Biochemist: The target is the aldehyde-activating protein from Paracoccaceae, possibly one domain of it, and the binder is a nanobody. Residues are numbered sequentially along each chain.
Target sequence: MEMKGHCLCGAVAFEAEVADGTEAHACHCSMCRRWVGGPNLSVEIAPDAIRFVEGAPIATRASSDWAERAWCADCGSTLFYRLTDGPKAGWLYLALGLLDDPSLVRLGGEIYIDAKPDCYALAGDHFRMTGAEFEAAMAASDH
Starting nanobody: DVQLVESGGGLVQPGGSLRLSCAASESIAGTFFMAWYRQGPGEQRELVAVIIGPGFIYYADSVKGRFTISRDNAKNMVYLLMSNLRPEDTAVYYCNRGNVDPWGQGTQVTVSS

Backbone model:
């Protein structure tokens, strides 16, 4: 299925192709909370499955040895988290809020649920994973 | 609605092996969590293994080193390879997209001498 979207000011716009039934996930870790001001809701996108308009003012910052975070240099809109190392290097986690039609995706689950503040909750019976569980899964996959 | 059909269960002796299969009625390529659960007699359903996002895998402590989860997105299939089976692995096994309806009927695994 096709997804389209843009940042708040429109300078960063994109088209993406993803599998039908593609799900969003929410990350509650402290880095995501400080970055977006809440849970980071994102959609996984393959490296060759998204095209940004030419000249889009995308700013980036390395957030770890294996990942970077991106935002619009003109308006500050959160864009994506991208893996820069490992077997999935180049894969993007695109901010859900950028989609022109966010009804195309449903929430598939949450990670770092133990870091979520008590003042809110996301609805649904979907899978919820602690930070320790997720980090153990990532560490095992590096071998 | 995505329907999931589990198969491959049966009766095995302790130390034996089985391969469970889960056929999805629709594409599972975009699914962030794909998991196997099990429910023993009189017990609550518990997580066995889960594939997360780009292919990270988490196993319950009770099955680590004995079970392997995998998926084939081209075939819309999820697998659970079980080895060195024990009587406490006796359960109905279900695959699911992360504890969400609908659930399949499951497949029975019975480990007894």
């Amino acid at each position: 299925m096709e997804m389209k979207g843009h940042c708040l000011c429109g300078a960063v716009a994109f088209e993406a192709e993803v599998a039908d039934g593609t799900e969003a996930h929410a990350c509650h870790c402290s880095m995501c909370r400080r970055w977006v001001g809440g849970p980071n809701l994102s959609v996984e996108i393959a490296p060759d499955a998204i095209r940004f308009v030419e000249g889009a003012p995308i700013a980036t910052r390395a957030s770890s040895d294996w990942a970077e975070r991106a935002w619009c240099a003109d308006c500050g809109s959160t864009l994506f988290y991208r893996l820069t190392d490992g077997p999935k290097a180049g894969w993007l986690y695109l901010a859900l809020g950028l989609l022109d039609d966010p009804s195309l995706v449903r929430l598939g689950g949450e990670i770092y649920i133990d870091a979520k503040p008590d003042c809110y909750a996301l609805a649904g019976d979907h899978f919820r994973m602690t930070g320790a569980e997720f980090e153990a899964a990532m560490a095992a996959s590096d071998h | 609605d995505v329907q999931l059909v589990e198969s491959g269960g049966g009766l095995v002796q302790p130390g034996g092996s089985l391969r469970l299969s889960c056929a999805a009625s629709e594409s599972i390529a975009g699914t962030f969590f794909m998991a196997w659960y099990r429910q023993g007699p009189g017990e609550q359903r518990e997580l066995v293994a889960v594939i997360i996002g780009p292919g990270f895998i988490y196993y319950a402590d009770s099955v680590k080193g004995r079970f392997t989860i995998s998926r084939d997105n081209a075939k819309n299939m999820v697998y659970l390879l079980m080895s060195n089976l024990r009587p406490e692995d006796t359960a109905v096994y279900y695959c699911n997209r992360g504890n969400v309806d609908p659930w399949g009927q499951g497949t029975q695994v019975t480990v007894s001498s």

Structural biologist: Everything said here about structure or binding is computed, not measured: a structure prediction model scored each interface, and the effect of each change is read from that.

Biochemist: The first candidate carries two CDR1 substitutions, Thr31Asn and Phe33Val. Do they improve binding, or are they a liability?

Structural biologist: They are predicted to improve it, plainly, so this candidate becomes the template. In the starting design, the binder's Phe33 lies against the target's Gly108, Gly109 and Phe127. Val33 keeps only Phe127, while the neighboring Phe32 now reaches both glycines. Residue 31 stays marginal, near the target's Glu23 and, as asparagine, Gly21 too. Leu47 in the framework loses its contact with Phe127. Perhaps the smaller valine leaves Phe32 room on the glycines, but the two substitutions arrive together and can't be credited separately.

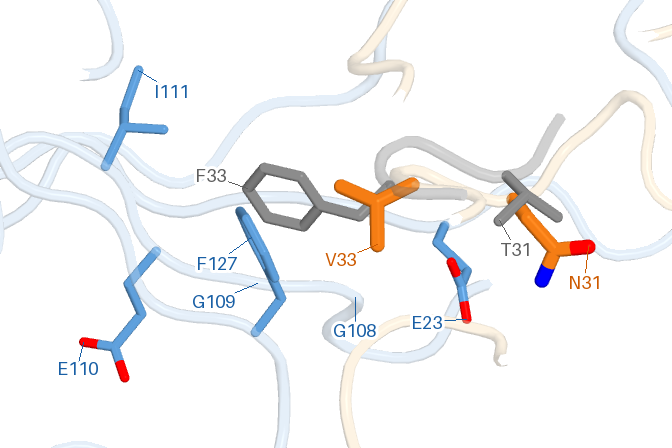
Close-up of Phe33Val and Thr31Asn, with the old side chains in gray, the new ones in orange and target residues, including Glu23, Gly108, Gly109 and Phe127, in blue. The close-ups each come from a single predicted structure, whose polar contacts are dashed; the text follows the consensus of the predictions, so the two can differ.

Biochemist: Next come two CDR2 substitutions, Gly55Asn and Tyr58Ile. Would you keep this variant or drop it?

Structural biologist: Drop it; predicted binding suffers badly, and the template stays. Tyr58 of the binder packs on the target's Met129 and Glu133, whereas Gly55 only comes near Lys88. With both changed, the model can't place the binder with any confidence, so there are no new contacts to read. Isoleucine is greasy but has neither tyrosine's aromatic ring nor its hydroxyl, which may matter here. Still, the pair doesn't show which substitution does the damage.

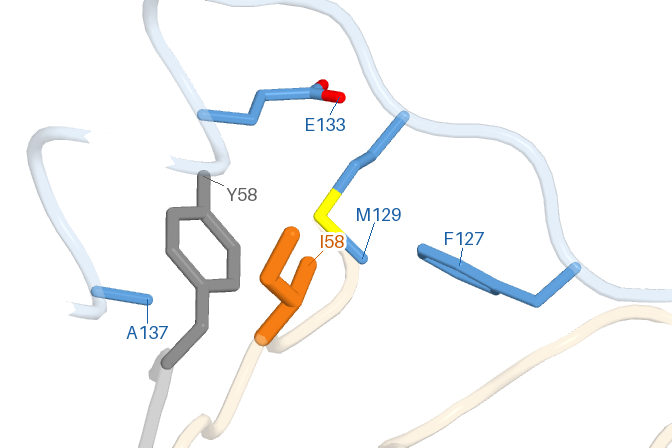
Close-up of Tyr58Ile, with the target's Phe127, Met129, Glu133 and Ala137.

Biochemist: Staying in CDR2, the next candidate has Pro54Ala. Does it strengthen the binding of the nanobody to the target?

Structural biologist: Yes, it is predicted to strengthen binding plainly, and Ala54 joins the template. Pro54 rests on the target's Glu44, Lys88 and Trp91. Ala54 stays against Lys88 and Trp91, and its backbone now hydrogen-bonds to Glu44. Alanine is smaller than proline and its backbone is less constrained, which probably makes that arrangement easier to reach. Since this is a single substitution, the gain belongs to it.

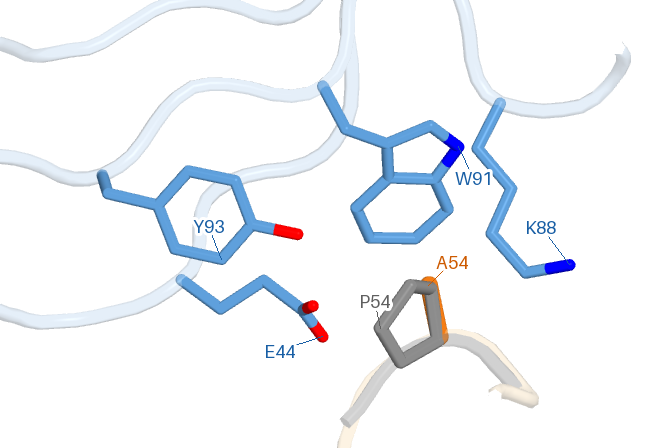
Close-up of Pro54Ala, with the target's Glu44, Lys88, Trp91 and Tyr93.

Biochemist: Back to CDR1, with Gly30Asn. Say whether it raises binding.

Structural biologist: It doesn't; the prediction is a large loss, and the template keeps Gly30. That glycine pairs backbone to backbone with the target's Glu23. Asn30 keeps the pairing and adds more: its side chain hydrogen-bonds to the backbone of Asp20 and Gly21 and packs on Ala19, Gly21 and Thr22. Phe32 also gains Ile111. Yet the backbone bond between the binder's Gly98, in CDR3, and the target's Phe127 disappears. Making room for a side chain at 30 may shift the binder, though the contact list alone doesn't account for so large a drop.

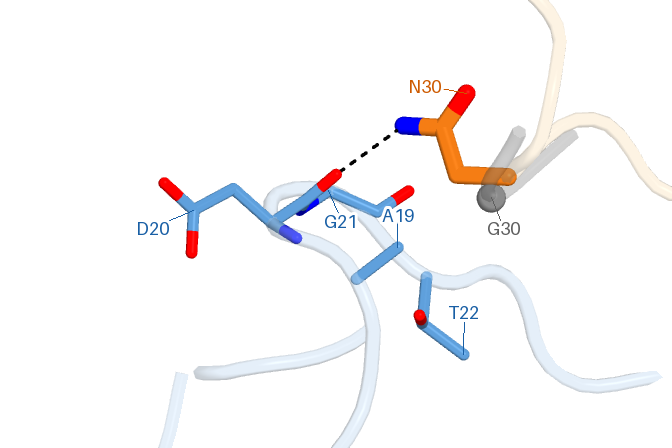
Close-up of Gly30Asn, with the target's Ala19, Asp20, Gly21 and Thr22.

Biochemist: One residue earlier in the same loop, there is Ala29Ile. Does that improve binding, or is it a liability?

Structural biologist: It's a liability, with a large predicted loss, so Ala29 stays. In the template, Ala29 sits at the margin, just within reach of the target's Ala19. The isoleucine variant yields no pose the model trusts. Isoleucine is much bulkier than alanine, and the loop may not accommodate it, but the template's slender contact here explains little.

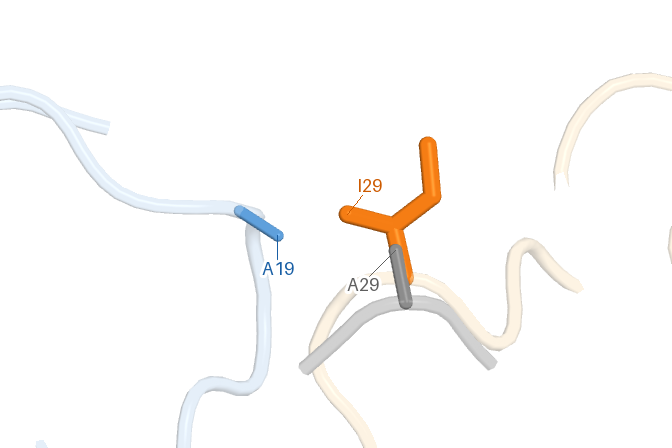
Close-up of Ala29Ile laid onto the earlier design's pose, with the target's Ala19.

Biochemist: Then leucine at that same position, combined with a CDR2 change: Ala29Leu with Ile57Met. Keep this variant or drop it?

Structural biologist: Drop it; predicted binding falls a long way, and the template is unchanged. Leu29 does pack on the target's Ala19, and Met57 forms a backbone hydrogen bond to Ser141, where Ile57 merely skirts Ala137, Ala140 and Ser141. Phe32 picks up Ile111 as well. The costs fall elsewhere: Phe56 lets go of Phe134, and Gly98 loses its backbone bond to Phe127. A larger side chain at 29 also accompanies the loss with isoleucine, so bulk there is a fair suspect, but this pair can't convict either substitution.

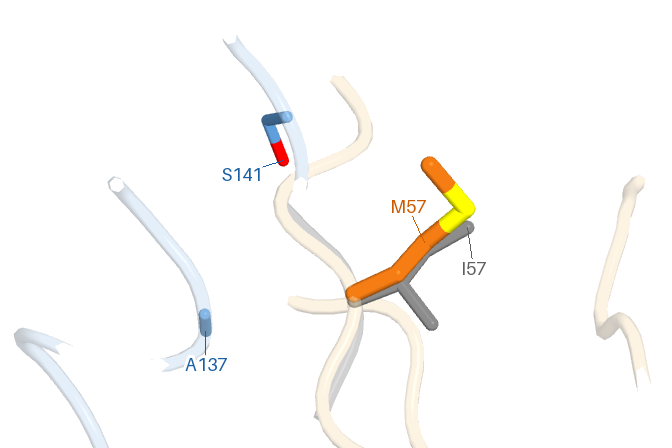
Close-up of Ile57Met, with the target's Ala137 and Ser141.

Biochemist: The next candidate pairs Gly30Ser in CDR1 with Phe56Tyr in CDR2. Does it strengthen the nanobody's grip on the target?

Structural biologist: No, binding is predicted to get much weaker, and the template holds. Phe56 of the binder is well packed, touching the target's Lys88, Phe134, Ala137, Met138 and Ser141. Gly30 supplies the backbone pairing with Glu23. With both replaced, the model finds no dependable placement. Tyrosine is phenylalanine plus a hydroxyl, and that polar group may sit poorly in a largely greasy contact. Serine at 30 could equally be responsible.

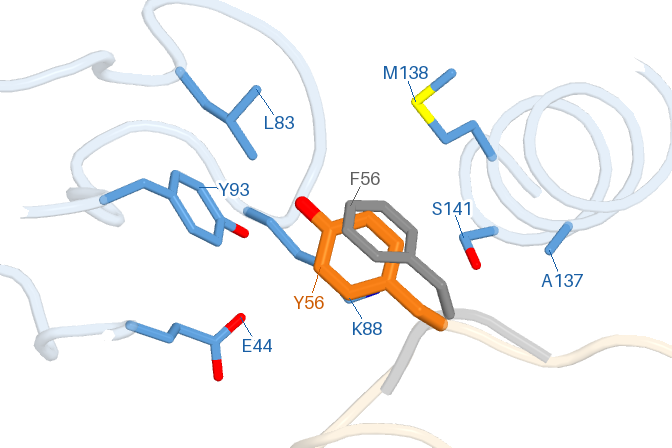
Close-up of Phe56Tyr laid onto the earlier design's pose, with target residues including Lys88, Ala137, Met138 and Ser141.

Biochemist: Now Phe32Leu in CDR1 and Val100Ile in CDR3, together. Say whether they raise binding.

Structural biologist: They don't; they are predicted to lower it, plainly though not drastically. The template keeps Phe32 and Val100. Leu32 reproduces every listed contact of Phe32: the backbone hydrogen bond to the target's Glu23, and the packing on His25, Gly108 and Gly109. Ile100 packs on His126, which Val100 only approaches. Ile52 in CDR2 loses Phe134. Leucine lacks a flat aromatic ring, which may make it a poorer fit against the glycines, but the contacts hardly explain the drop and the two substitutions aren't separated.

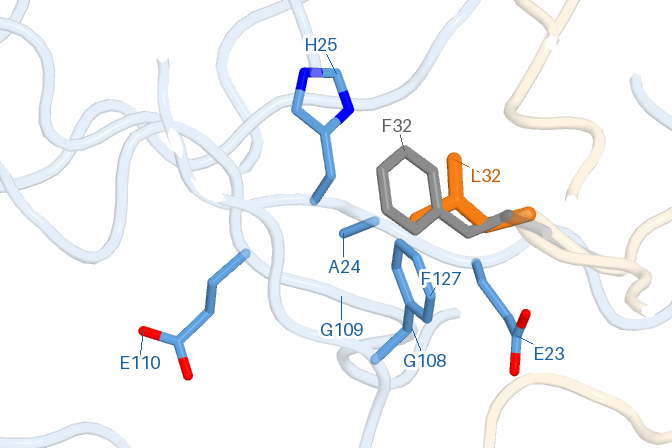
Close-up of Phe32Leu, with target residues including Glu23, His25, Gly108 and Gly109.

Biochemist: At position 30 again, this time a charged residue alone: Gly30Glu. Is it an improvement or a liability?

Structural biologist: A liability, and a large one by prediction; Gly30 remains in the template. The glycine's contribution is its backbone pairing with the target's Glu23. With Glu30 the model has no reliable pose, so that pairing can't be counted on. The new side chain is both long and negative, close to a target residue of the same charge, so size and repulsion may both count against it.

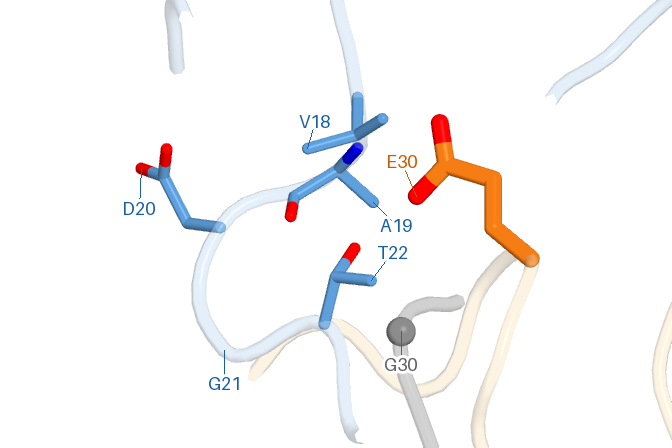
Close-up of Gly30Glu laid onto the earlier design's pose, with the target's Val18, Ala19, Asp20, Gly21 and Thr22.

Biochemist: Another pair: Phe32Gly in CDR1 and Phe56Tyr in CDR2. Would you keep it or drop it?

Structural biologist: Drop it; a large loss is predicted, and the template stands. Phe32 normally covers the target's His25, Gly108 and Gly109, while Phe56 covers Lys88 and the helical residues Phe134, Ala137, Met138 and Ser141. In this variant neither new residue has a trustworthy position. Glycine has no side chain to replace the lost ring at 32, a likely contributor. Phe56Tyr again comes with a partner, so its own effect stays unknown.

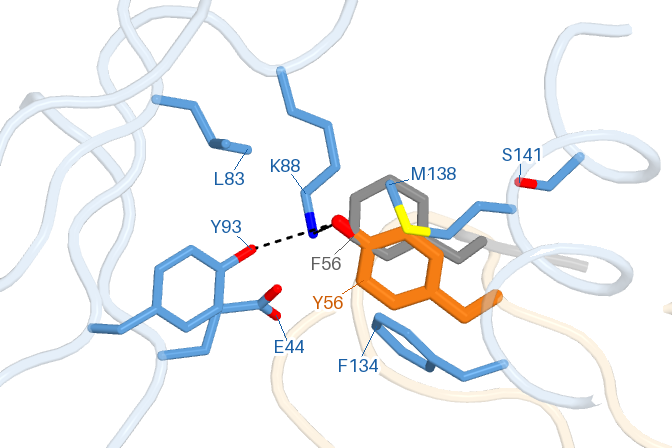
Close-up of Phe56Tyr, with target residues including Lys88, Phe134, Met138 and Ser141.

Biochemist: Next is Gly30Val in CDR1 with Gly55Gln in CDR2. Does this candidate strengthen binding?

Structural biologist: No, binding is predicted to become far weaker, and both glycines stay in the template. Gly30 makes its backbone pairing with the target's Glu23; Gly55 lies only at the fringe of Lys88 and Ser141. The model can't settle the variant on the target. Valine is uncharged, so repulsion can't be the reason on its side; added bulk at 30 is the simpler guess. Gln55 may contribute as well.

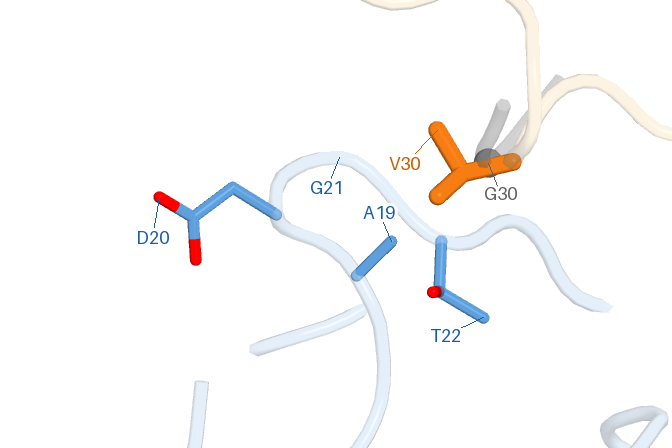
Close-up of Gly30Val, with the target's Ala19, Asp20, Gly21 and Thr22.

Biochemist: Position 58 returns, now by itself, as Tyr58Glu. Say whether it raises binding.

Structural biologist: It doesn't; it is predicted to lower it severely, so Tyr58 stays. In the current template, this tyrosine packs on the target's Met129, Glu133 and Ala136. Glu58 gives up all three and touches Ala137 instead, and Val100's new contact with Asp125 doesn't compensate. Glutamate swaps an aromatic ring for a negative charge in the neighborhood of the target's own Glu133, a plausible cause. Here the loss clearly belongs to position 58.

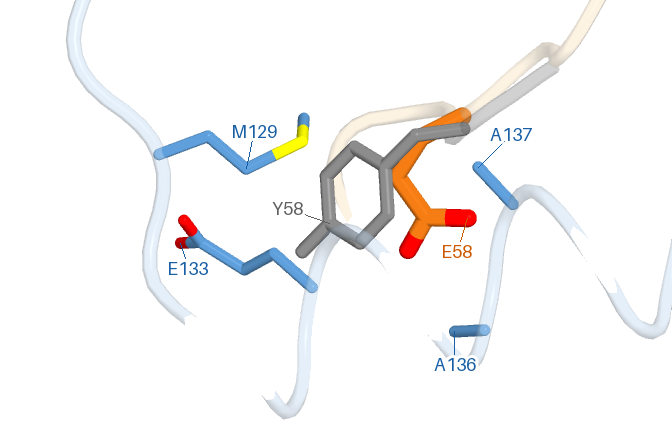
Close-up of Tyr58Glu, with the target's Met129, Glu133, Ala136 and Ala137.

Biochemist: And Phe32Ser, alone in CDR1. Does it improve binding, or is it a liability?

Structural biologist: It's a liability, with a large predicted drop; the template retains Phe32. The phenylalanine lies on the target's His25, Gly108 and Gly109, and its backbone hydrogen-bonds to Glu23. Put serine there and the model loses its confident placement. Serine is small and polar, so it likely can't cover the surface the ring does.

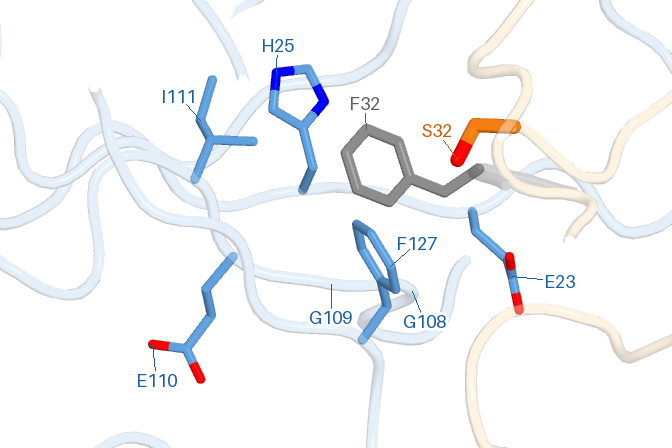
Close-up of Phe32Ser laid onto the earlier design's pose, with target residues including Glu23, His25, Gly108 and Gly109.

Biochemist: In CDR2, the next candidate has Ile57Trp. Keep it or drop it?

Structural biologist: Drop it; predicted binding suffers plainly, if less than in the worst cases. The template keeps Ile57. Trp57 gains packing on the target's Ser141 and a backbone hydrogen bond to it, where Ile57 makes only marginal contact with Ala137, Ala140 and Ser141. Meanwhile, Ala54 loses Lys88 and Phe56 loses Ala137. The large tryptophan probably improves its own contact at its neighbors' expense.

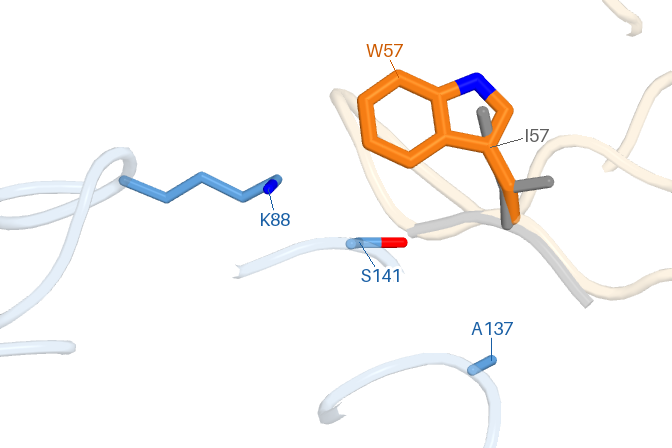
Close-up of Ile57Trp, with the target's Lys88, Ala137 and Ser141.

Biochemist: Position 32 once more, with Phe32Thr. Does it strengthen the binding of the nanobody to the target?

Structural biologist: No, the prediction is much weaker binding, and Phe32 stays. The contacts at stake are the same: packing on the target's His25, Gly108 and Gly109, plus the backbone bond to Glu23. None can be read reliably from the threonine variant. Threonine has a methyl group that serine lacks, but it is still small and partly polar, probably too little to stand in for the ring.

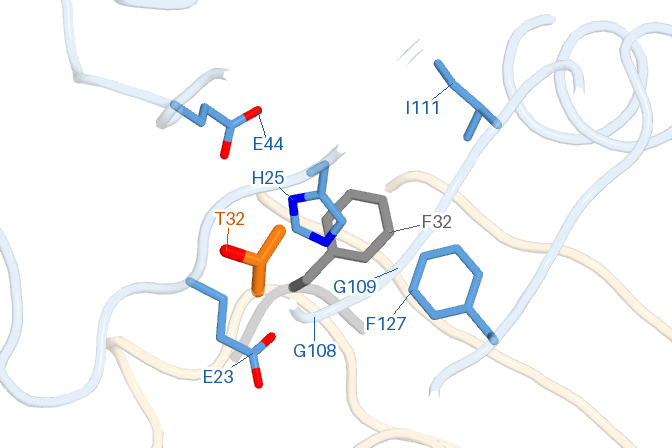
Close-up of Phe32Thr, with target residues including Glu23, His25, Gly108 and Gly109.

Biochemist: Now Gly30Asp, a shorter acid than the glutamate. Say whether it raises binding.

Structural biologist: It doesn't; it is predicted to lower it greatly, and the template keeps its glycine. As with glutamate, no convincing pose emerges, leaving the backbone pairing with the target's Glu23 unsupported. Shortening the acid doesn't rescue it. A negative side chain near Glu23, and near Asp20 as well, is probably unwelcome, on top of the space it needs.

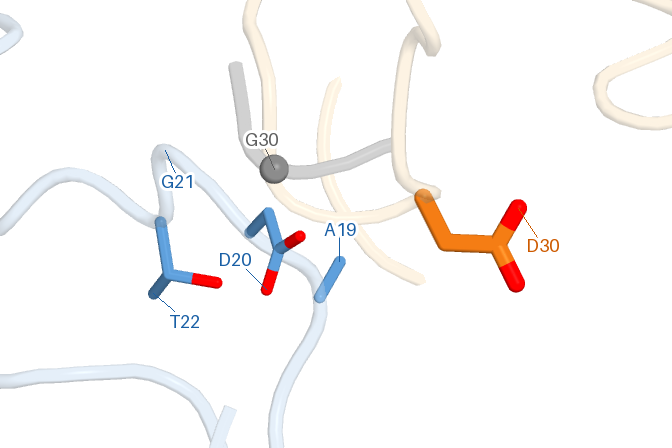
Close-up of Gly30Asp laid onto the earlier design's pose, with the target's Ala19, Asp20, Gly21 and Thr22.

Biochemist: What about keeping a ring at 32 but making it polar, with Phe32His? Improvement or liability?

Structural biologist: A liability, with a large predicted loss; the template is unchanged. Phe32's packing on the target's His25, Gly108 and Gly109 isn't recovered in any pose the model trusts. Histidine is aromatic, so a ring alone doesn't seem to be enough. Its polarity, next to the target's own histidine, may be what fits badly.

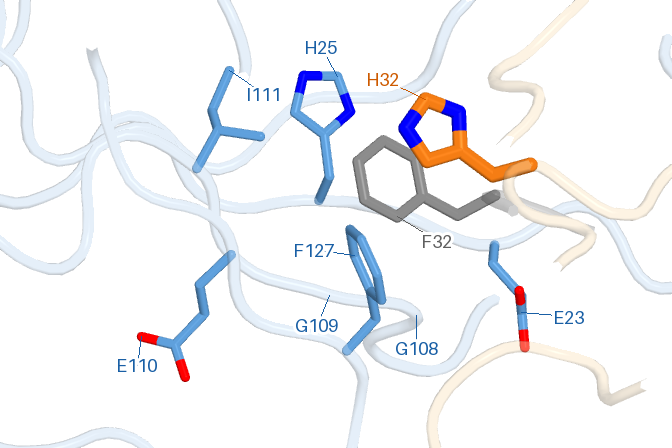
Close-up of Phe32His laid onto the earlier design's pose, with target residues including Glu23, His25, Gly108 and Gly109.

Biochemist: The next candidate changes both CDR1 positions, Gly30Leu and Phe32Ile. Would you keep it or drop it?

Structural biologist: Drop it; predicted binding falls sharply, and the template remains as it was. Gly30's pairing with the target's Glu23 and Phe32's packing on His25, Gly108 and Gly109 are both put at risk, and the model offers no dependable pose. Both newcomers are greasy, so hydrophobicity alone doesn't satisfy this site. Leucine's bulk at 30 and the missing ring at 32 are each plausible causes, not separable here.

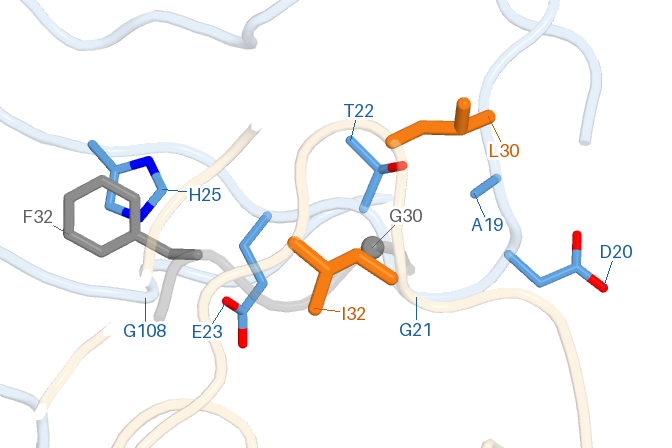
Close-up of Gly30Leu and Phe32Ile, with target residues including Ala19, Gly21, Glu23, His25 and Gly108.

Biochemist: That completes the candidates. Which design stands as the best?

Structural biologist: The template with Thr31Asn, Phe33Val and Pro54Ala. It is predicted to bind far better than the starting nanobody, though the model is only moderately confident in the interface.
Final design: DVQLVESGGGLVQPGGSLRLSCAASESIAGNFVMAWYRQGPGEQRELVAVIIGAGFIYYADSVKGRFTISRDNAKNMVYLLMSNLRPEDTAVYYCNRGNVDPWGQGTQVTVSS

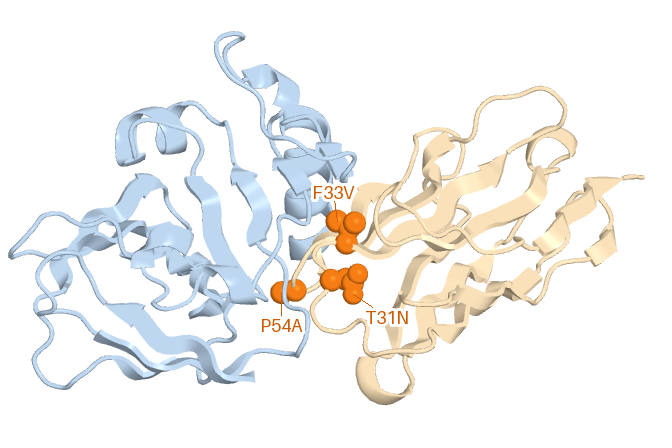
The whole final complex, with the target in pale blue, the binder in pale orange and the side chains that differ from the start as orange spheres.

Biochemist: So what does this target want from a binder?

Structural biologist: The predictions favor a bare glycine at 30, pairing with the target's Glu23. Asparagine, glutamate and aspartate each fail there alone; serine, valine and leucine fail in company. At 32 they favor phenylalanine over His25 and the Gly108–Gly109 pair. Serine, threonine and histidine lose badly on their own, and leucine, glycine and isoleucine appear only in losing pairs.

In CDR2, Tyr58 belongs against Met129, Glu133 and Ala136: glutamate is clearly poor, and isoleucine is suspect. Phe56 covers Lys88 and the helix from Phe134 to Ser141; tyrosine looks doubtful, though it is never tested alone. A small alanine at 54 suits Glu44, Lys88 and Trp91 better than proline. Val33, Val50 and Ile52 supply greasy contacts to Phe127, Met129 and Phe134, with Val33's benefit tied to Asn31. Gly98 adds a backbone bond to Phe127.

What to avoid, then, is any side chain at 30, polar or small replacements at 32, a negative charge at 58, and bulk at the edges: isoleucine at 29 and tryptophan at 57 both cost predicted binding. And a new contact isn't proof of progress, since several losing candidates gain some while disturbing others.